Interviewer: A site made mostly of beta strands poses a double problem: a binder must satisfy exposed backbone hydrogen-bonding groups while fitting its side chains among the target's. Here the target is the putative minor fimbrial subunit StfF from Serratia, and the binder is an 84-residue minibinder.

The target sequence is: MNQKFRAGMLLSAALILPQVVPAQAANMSFQGTLVRAPSCEINEGQTIDVNFGDRVGVSKVDGSNYLQTIDYHITCEPGATTLELGLRVVGAPTIFDGAALQTNVADLGIRLLQNGLPLQINQRVAIDPKNPPRLQAVPVKKMGVALPEGVFEVTATLLADYQ

The starting binder is: MKSLRIPAKLGRPMYFTTFVMPAPPSAAAIAERTAFAEAFARENGATVRLRDEREEDGRFDLTFSLIANRPDLDRPAFTLTGPD

Predicted structure:
């Protein structure tokens, strides 16, 4: 256990006089507490669904067409405004684009953008929960391939934590 | 169907601990509290970081953060308790 833990016991020895007690109590704030940082939630814990619709033409997948906004919001307990929150999309990147999530279709990925710039999969970025970045998703394909017709899907986790 | 599903999670919780001491602090007093915080973090599988040093009205506050090293836990891997 704590072989050198002295903080809580060392500072309590000065509790003697009534007129001193309020000042000593104020000076002992580090004893016996870990204060949890304010919690944040993304979309009240609900899954964010992004639909690209049925209009995705396989020949038109180019990293620009079919761009979708990932509609999300962050709510935090009071006191979170001075802390740096980290945001990370956790998933399997494609081998041809580290910012693209691998779909069930081998040569098709979904590239993520943070404020219009590529967001690397599994990479943590600092955010302000009061002004979260604009997140977008766009289909991309490996250069020079013809994609099969059909459905695609992918799952990833949006993870928030403090740094 | 052409879709991306994104479950949302909170990662590793962060905790703060603040040492309060008379101002101005001696270098030894700061080093002692820093060593304690580092040892506490090591014993409890956490990462410690100095967050703030604040001096006001004869009081010095030294604040550290602790983040558990196990990012898949939804609560801390440790608690601050009194002596065993």
């Amino acid at each position: 256990m704590n072989q050198k833990f002295r903080a809580g016991m060392l500072l309590s020895a000065a509790l003697i006089l009534p007129q001193v007690v309020p000042a000593q109590a104020a000076n002992m704030s580090f004893q016996g507490t870990l204060v949890r940082a304010p919690s944040c939630e993304i979309n009240e814990g609900q899954t964010i669904d992004v639909n690209f619709g049925d209009r995705v033409g396989v020949s038109k997948v180019d990293g620009s067409n079919y761009l979708q906004t990932i509609d999300y919001h962050i709510t935090c307990e009071p006191g979170a405004t001075t802390l740096e929150l980290g945001l990370r999309v956790v998933g399997a990147p494609t081998i041809f684009d580290g910012a693209a999530l691998q779909t069930n279709v081998a040569d098709l990925g979904i590239r993520l953008l943070q404020n219009g710039l590529p967001l690397q999969i599994n990479q943590r970025v600092a955010i302000d929960p009061k002004n979260p970045p604009r997140l977008q998703a766009v289909p991309v394909k490996k250069m020079g391939v013809a994609l099969p017709e059909g459905v695609f899907e992918v799952t990833a986790t949006l993870l928030a934590d403090y740094q | 169907m052409k879709s991306l599903r994104i479950p949302a999670k909170l990662g590793r919780p962060m905790y703060f601990t603040t040492f309060v001491m008379p101002a101005p602090p001696s270098a030894a007093a700061i080093a002692e509290r820093t060593a304690f915080a580092e040892a506490f973090a090591r014993e409890n599988g956490a990462t410690v970081r100095l967050r703030d040093e604040r001096e006001e009205d004869g009081r010095f506050d030294l604040t550290f953060s602790l983040i558990a090293n196990r990012p898949d836990l939804d609560r801390p891997a440790f608690t601050l308790t009194g002596p065993d």

What is the evidence?

Designer: Every structure and outcome is computed, with nothing measured in a lab. Each candidate is compared with the current lead, the best design up to that point.

Interviewer: In the binder's second strand, T17 only grazes target T33 and L34. How does T17L compare with the start in predicted affinity?

Designer: It outperforms the start and becomes the current lead. Leucine rests against target L34, as binder F40 now does, while binder Y15 loses that contact. A nonpolar neighbour probably suits L34 better than threonine does.

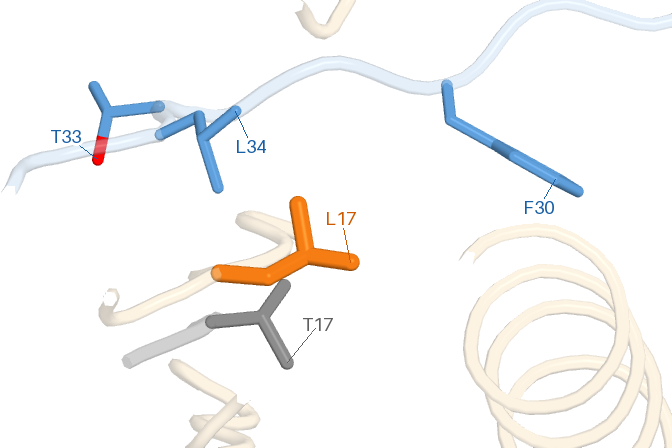
T17L with target F30, T33 and L34, showing the old side chain in gray, the new one in orange and target residues in blue. Throughout, dashed lines are the polar contacts of just the one model drawn; some don't hold up in repeat predictions, and the text doesn't count them.

Interviewer: Binder S3, in the first strand, makes backbone hydrogen bonds with target F152 and V154. Does S3R leave predicted binding better or worse?

Designer: Better, so it is carried forward. Arginine keeps those bonds and forms a salt bridge with target E153, the likely source of the gain.

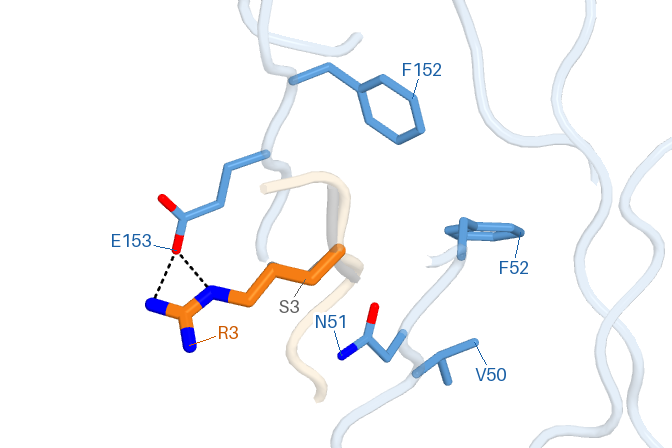
S3R with target V50, N51, F52, F152 and E153.

Interviewer: In the binder's first helix, R33 lies against target F30. Following R33K, how does the candidate compare?

Designer: It is predicted to bind comparably, and the lead stays. Lysine hydrogen-bonds to target Q31, but contacts with F30 are lost, perhaps an even trade.

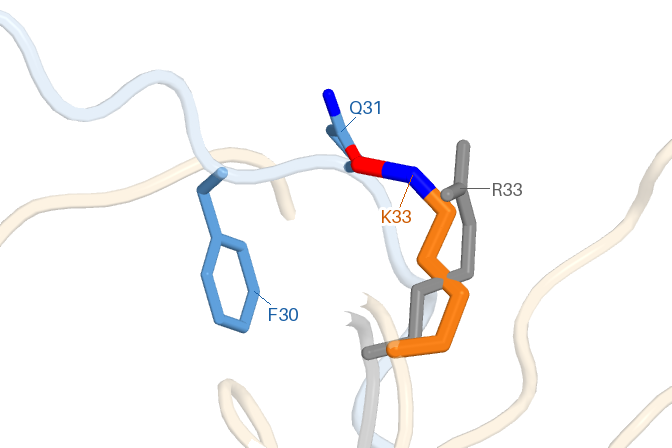
R33K with target F30 and Q31.

Interviewer: Its helix neighbour E32 also touches target F30. Is this a worse binder after E32D?

Designer: No, modelled binding is about the same, and E32 remains. Aspartate keeps the charge and touches target M28 and F30, so the shorter side chain seems to cost little.

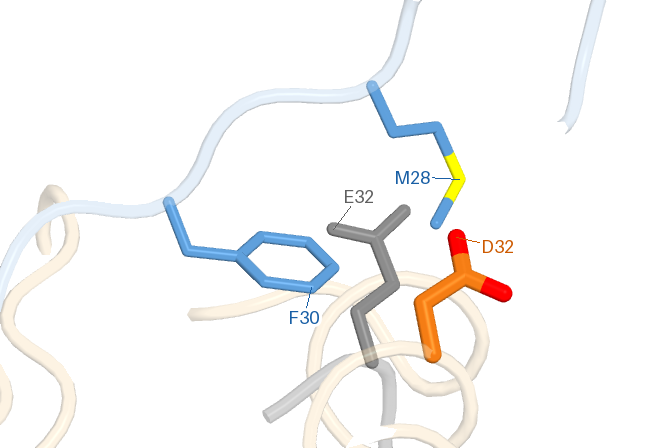
E32D with target M28 and F30.

Interviewer: A8, in the loop after the binder's first strand, contacts target I42. Does A8L reduce predicted affinity?

Designer: Yes, computed affinity falls, so alanine stays. Leucine reaches target I42, N43, G45, Q46, I48 and L158, but the binder shifts, and its K9 loses a backbone bond to target A160. The added bulk probably disturbs the neighbouring pairing.

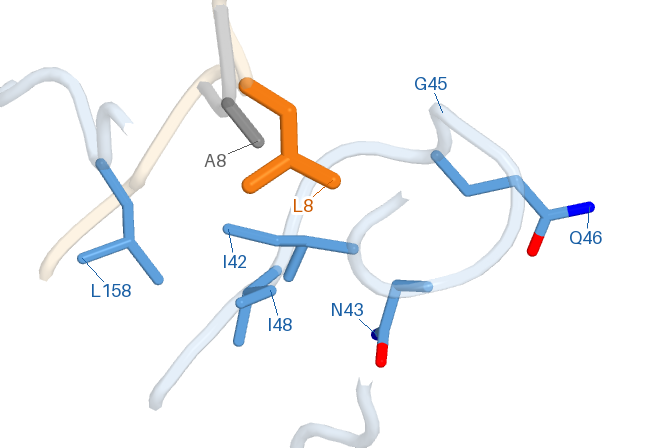
A8L with target I42, N43, G45, Q46, I48 and L158.

Interviewer: Binder Y15, in the second strand, lies across target L34, V35 and R36. Briefly, how does Y15L change things?

Designer: It severely erodes predicted binding and is dropped. Leucine still meets L34 and R36 but misses V35. The broad ring may cover this stretch better, though that lost contact hardly explains so large an effect.

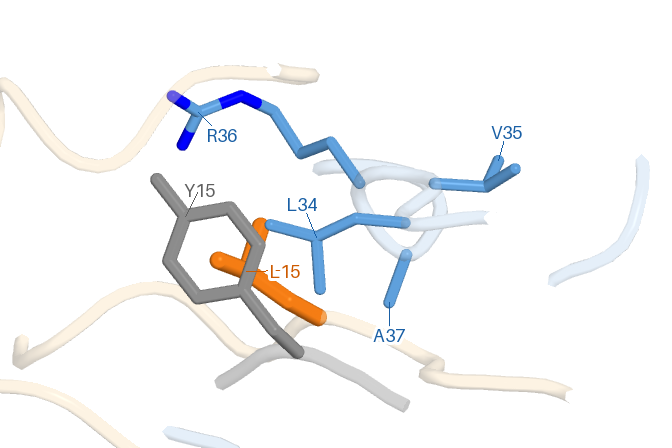
Y15L with target L34, V35, R36 and A37.

Interviewer: R49, in the binder's third strand, just brushes target Q163. How does R49P compare with the current lead?

Designer: Its predicted affinity falls short, so R49 stays. Proline has no lasting target contact, and binder R51 loses its hydrogen bond to the Q163 backbone. Proline restricts the backbone and lacks an amide hydrogen, so it may distort the binder's own sheet.

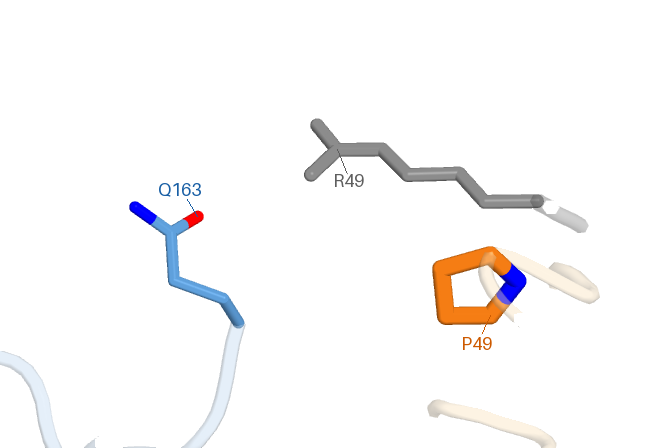
R49P with target Q163.

Interviewer: In the first strand, binder L4 pairs with the backbone of target V50 and nestles against V50 and V154. Is modelled binding better or worse with L4P?

Designer: Far worse, and it is set aside. Proline keeps a backbone bond to V50 and touches target F52, but the pose moves and binder K2 loses its bonds to target F52 and G150. Proline probably disrupts the strand geometry needed for pairing.

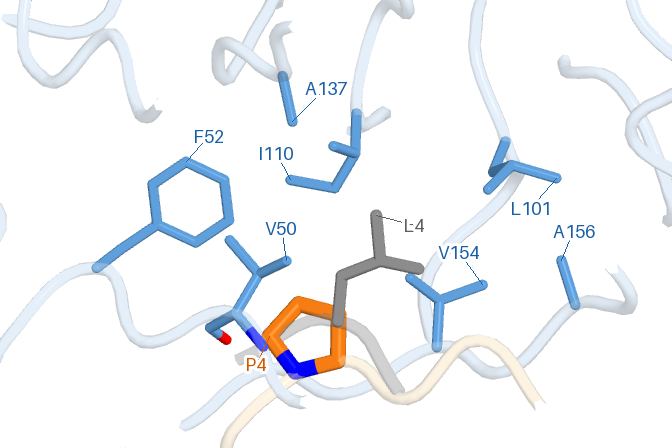
L4P with target V50, F52, L101, I110, A137, V154 and A156.

Interviewer: Take that same leucine beside target V50 and V154. Following L4I, how does the binder compare?

Designer: It is expected to bind worse, so leucine stays. Isoleucine adds contacts with target F52 and I110, yet binder I6, K9 and L10 lose interactions with target I48, A160 and C40, respectively. Branching next to the backbone may change how the strand sits.

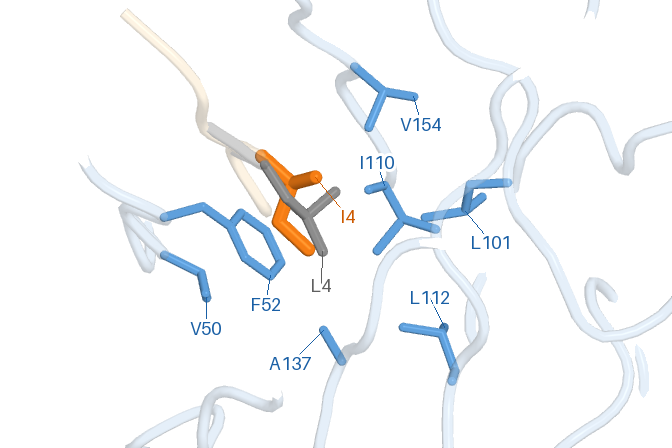
L4I with target V50, F52, L101, I110, L112, A137 and V154.

Interviewer: Binder Y15 covers target L34 to R36, F36 in the binder's first helix meets target F30, and L80 in its fifth strand has no persistent contact. Is the binder worse after Y15S/F36Y/L80F?

Designer: Yes, predicted binding is far worse, and the lead stands. The candidate cannot be placed reliably on the target, so its contacts are unknown. Losing the Y15 ring would fit the Y15L result, but these substitutions aren't separated.

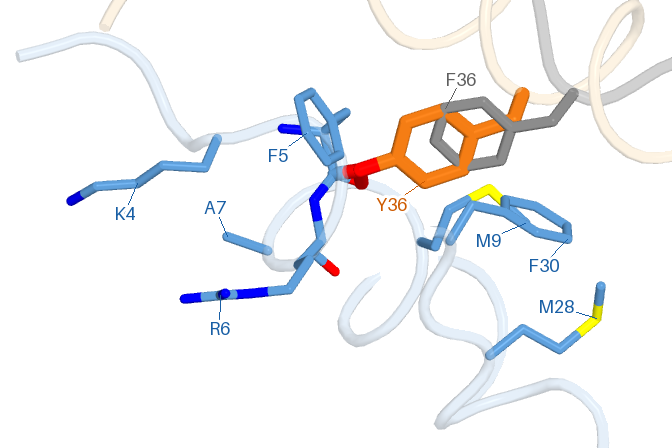
F36Y with target K4, F5, R6, A7, M9, M28 and F30.

Interviewer: Binder K2 bonds to target F52 and G150 and touches V56 and F152. Binder R3 has its salt bridge, and loop residue K9 touches target T157 while pairing with L158 and A160. Does K2T/R3V/K9H reduce predicted affinity?

Designer: Yes, it is predicted to decrease, so none is kept. Threonine and histidine preserve most contacts, while valine retains the backbone bonds but gives up target E153. That lost charge pair may contribute, though the blame can't be assigned to it alone.

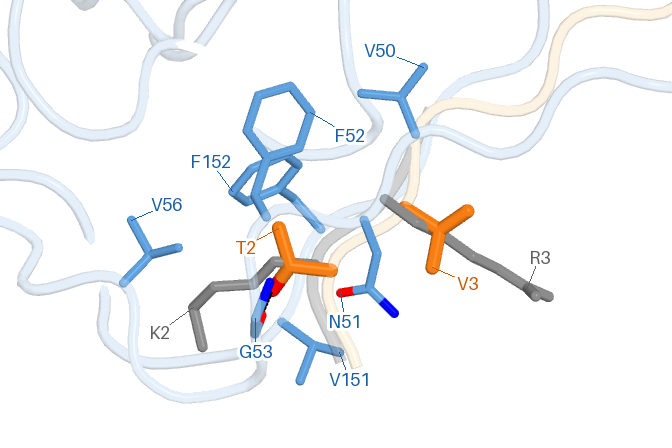
K2T/R3V with target V50, N51, F52, G53, V56, V151 and F152.

Interviewer: Binder I6, in the first strand, pairs with target I48 and sits among I48, I70, T157 and L158. Second-strand F19 meets target F30, and binder R49 grazes target Q163. What does I6Y/F19V/R49A do?

Designer: It greatly weakens predicted binding and is discarded. The binder shifts, its tyrosine and valine only skim the target, and its alanine makes no stable contact. Binder R3 also loses its backbone bond to target F152. Tyrosine may be too large for the space I6 fills, but the other substitutions could matter too.

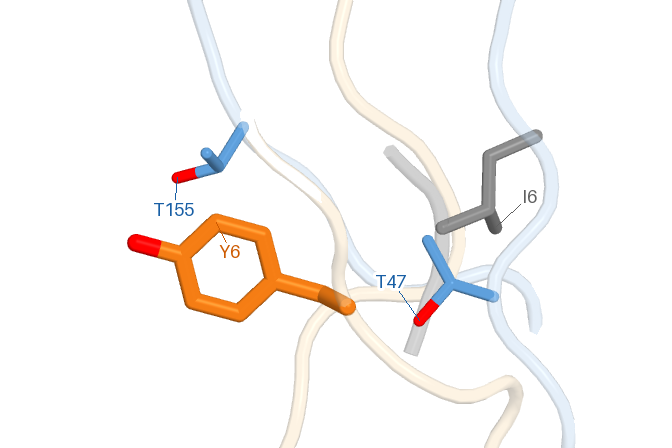
I6Y with target T47 and T155, the old binder overlaid on the new pose.

Interviewer: Back at binder L4, against target V50 and V154, how does L4A compare with the current lead?

Designer: It falls short in computed affinity and isn't kept. Alanine holds the backbone bond but loses the side-chain packing, and binder R3 loses its salt bridge. Together with proline and isoleucine, this suggests that both the size and the shape of leucine matter.

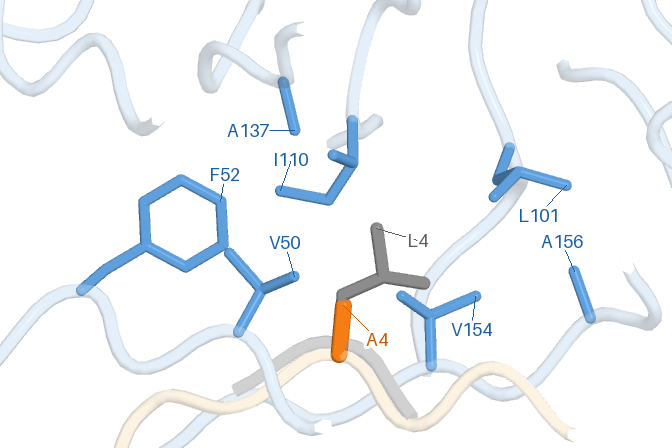
L4A with target V50, F52, L101, I110, A137, V154 and A156.

Interviewer: F78, in the binder's fifth strand, leans on target L34. Does F78Q leave predicted binding better or worse?

Designer: Far better, and this becomes the current lead. Q78 still touches L34 and now makes a backbone hydrogen bond with it. Binder L17 gains contact with target G32, and binder F19 with Q31 and G32. Since the new bond joins backbones, glutamine probably helps indirectly, with removal of the ring letting the strands pair.

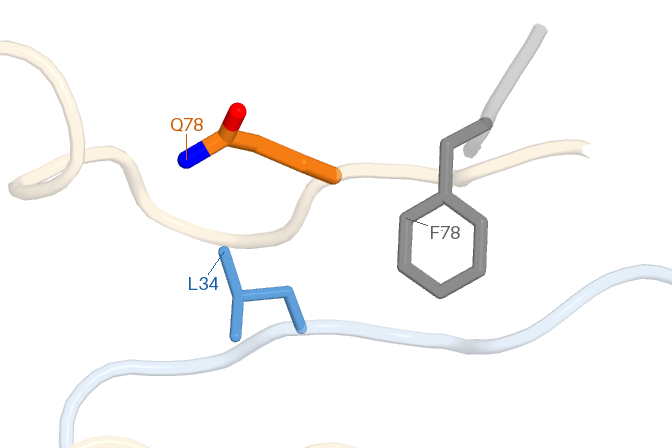
F78Q with target L34, the old binder overlaid on the new pose.

Interviewer: Binder K2 engages target F52, V56, G150 and F152, binder E32 meets target F30, and R75, in a binder loop, brushes target R36. Following K2N/E32R/R75L, how does the candidate compare?

Designer: It is predicted to bind better, and all three are carried forward. Asparagine hydrogen-bonds to the backbones of target G53 and F152, arginine only grazes F30, and leucine settles against L34. Binder D84 also pairs with target M28. Replacing a positive charge near target R36 with a nonpolar group could help, but no substitution is isolated.

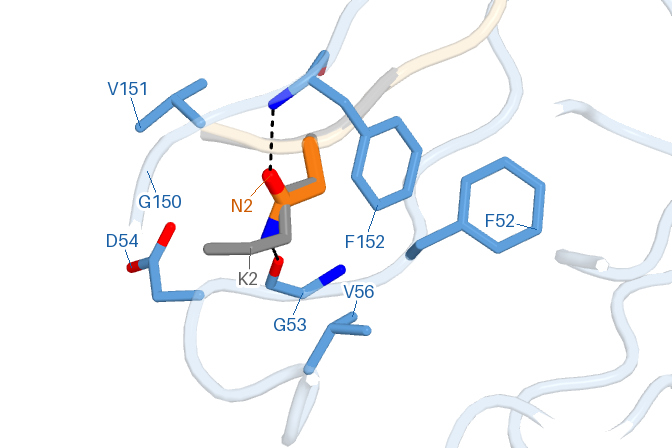
K2N with target F52, G53, D54, V56, G150, V151 and F152.

Interviewer: Binder G82, in the fifth strand, makes a backbone bond with target F30. Is the binder worse after G82A?

Designer: No, predicted binding is about the same, so glycine stays. Alanine keeps the bond and adds contact with F30. The methyl group apparently fits without offering much.

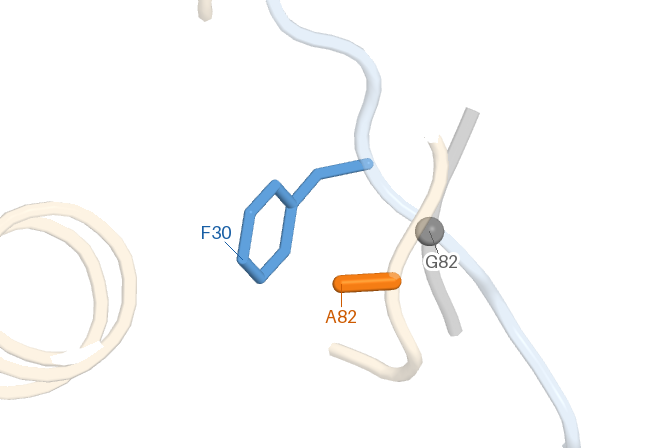
G82A with target F30.

Interviewer: Which design ranks highest overall?

Designer: The one carrying K2N/S3R/T17L/E32R/R75L/F78Q. It is predicted to bind far better than the start, with a confidently modelled interface.

Its sequence is: MNRLRIPAKLGRPMYFLTFVMPAPPSAAAIARRTAFAEAFARENGATVRLRDEREEDGRFDLTFSLIANRPDLDLPAQTLTGPD

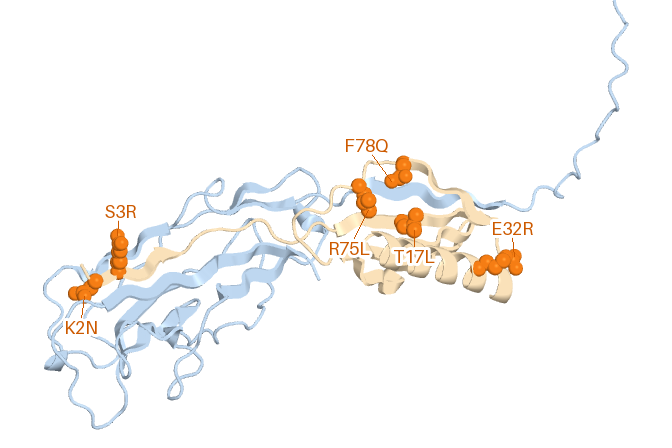
The final complex, with the target in pale blue, the binder in pale orange and side chains that differ from the start as orange spheres.

Interviewer: What does this target want from a binder?

Designer: The predictions favor backbone pairing, supported by side chains that fit without displacing it. The binder's first strand and following loop pair with target I48 to F52 on one side and F152 to A160 on the other. There the favored residues are arginine at binder position 3, facing target E153, leucine at 4 and a small alanine at 8. Isoleucine at 6 fills a largely nonpolar space, though its importance is not tested alone.

The binder's second and fifth strands flank the target stretch from M28 to A37. There the predictions favor tyrosine at binder position 15, nonpolar leucine at 17 beside target L34, and a residue at 78 that permits backbone pairing, as glutamine does. Binder N2, R32 and L75 are supported only as a group, while conservative changes at 32, 33 and 82 make little difference.

They disfavor proline at strand positions 4 and 49, a smaller or beta-branched residue at 4, bulk at 8 and loss of the ring at 15. Extra side-chain contact does not appear to pay when it costs the neighbouring backbone its hydrogen bonds.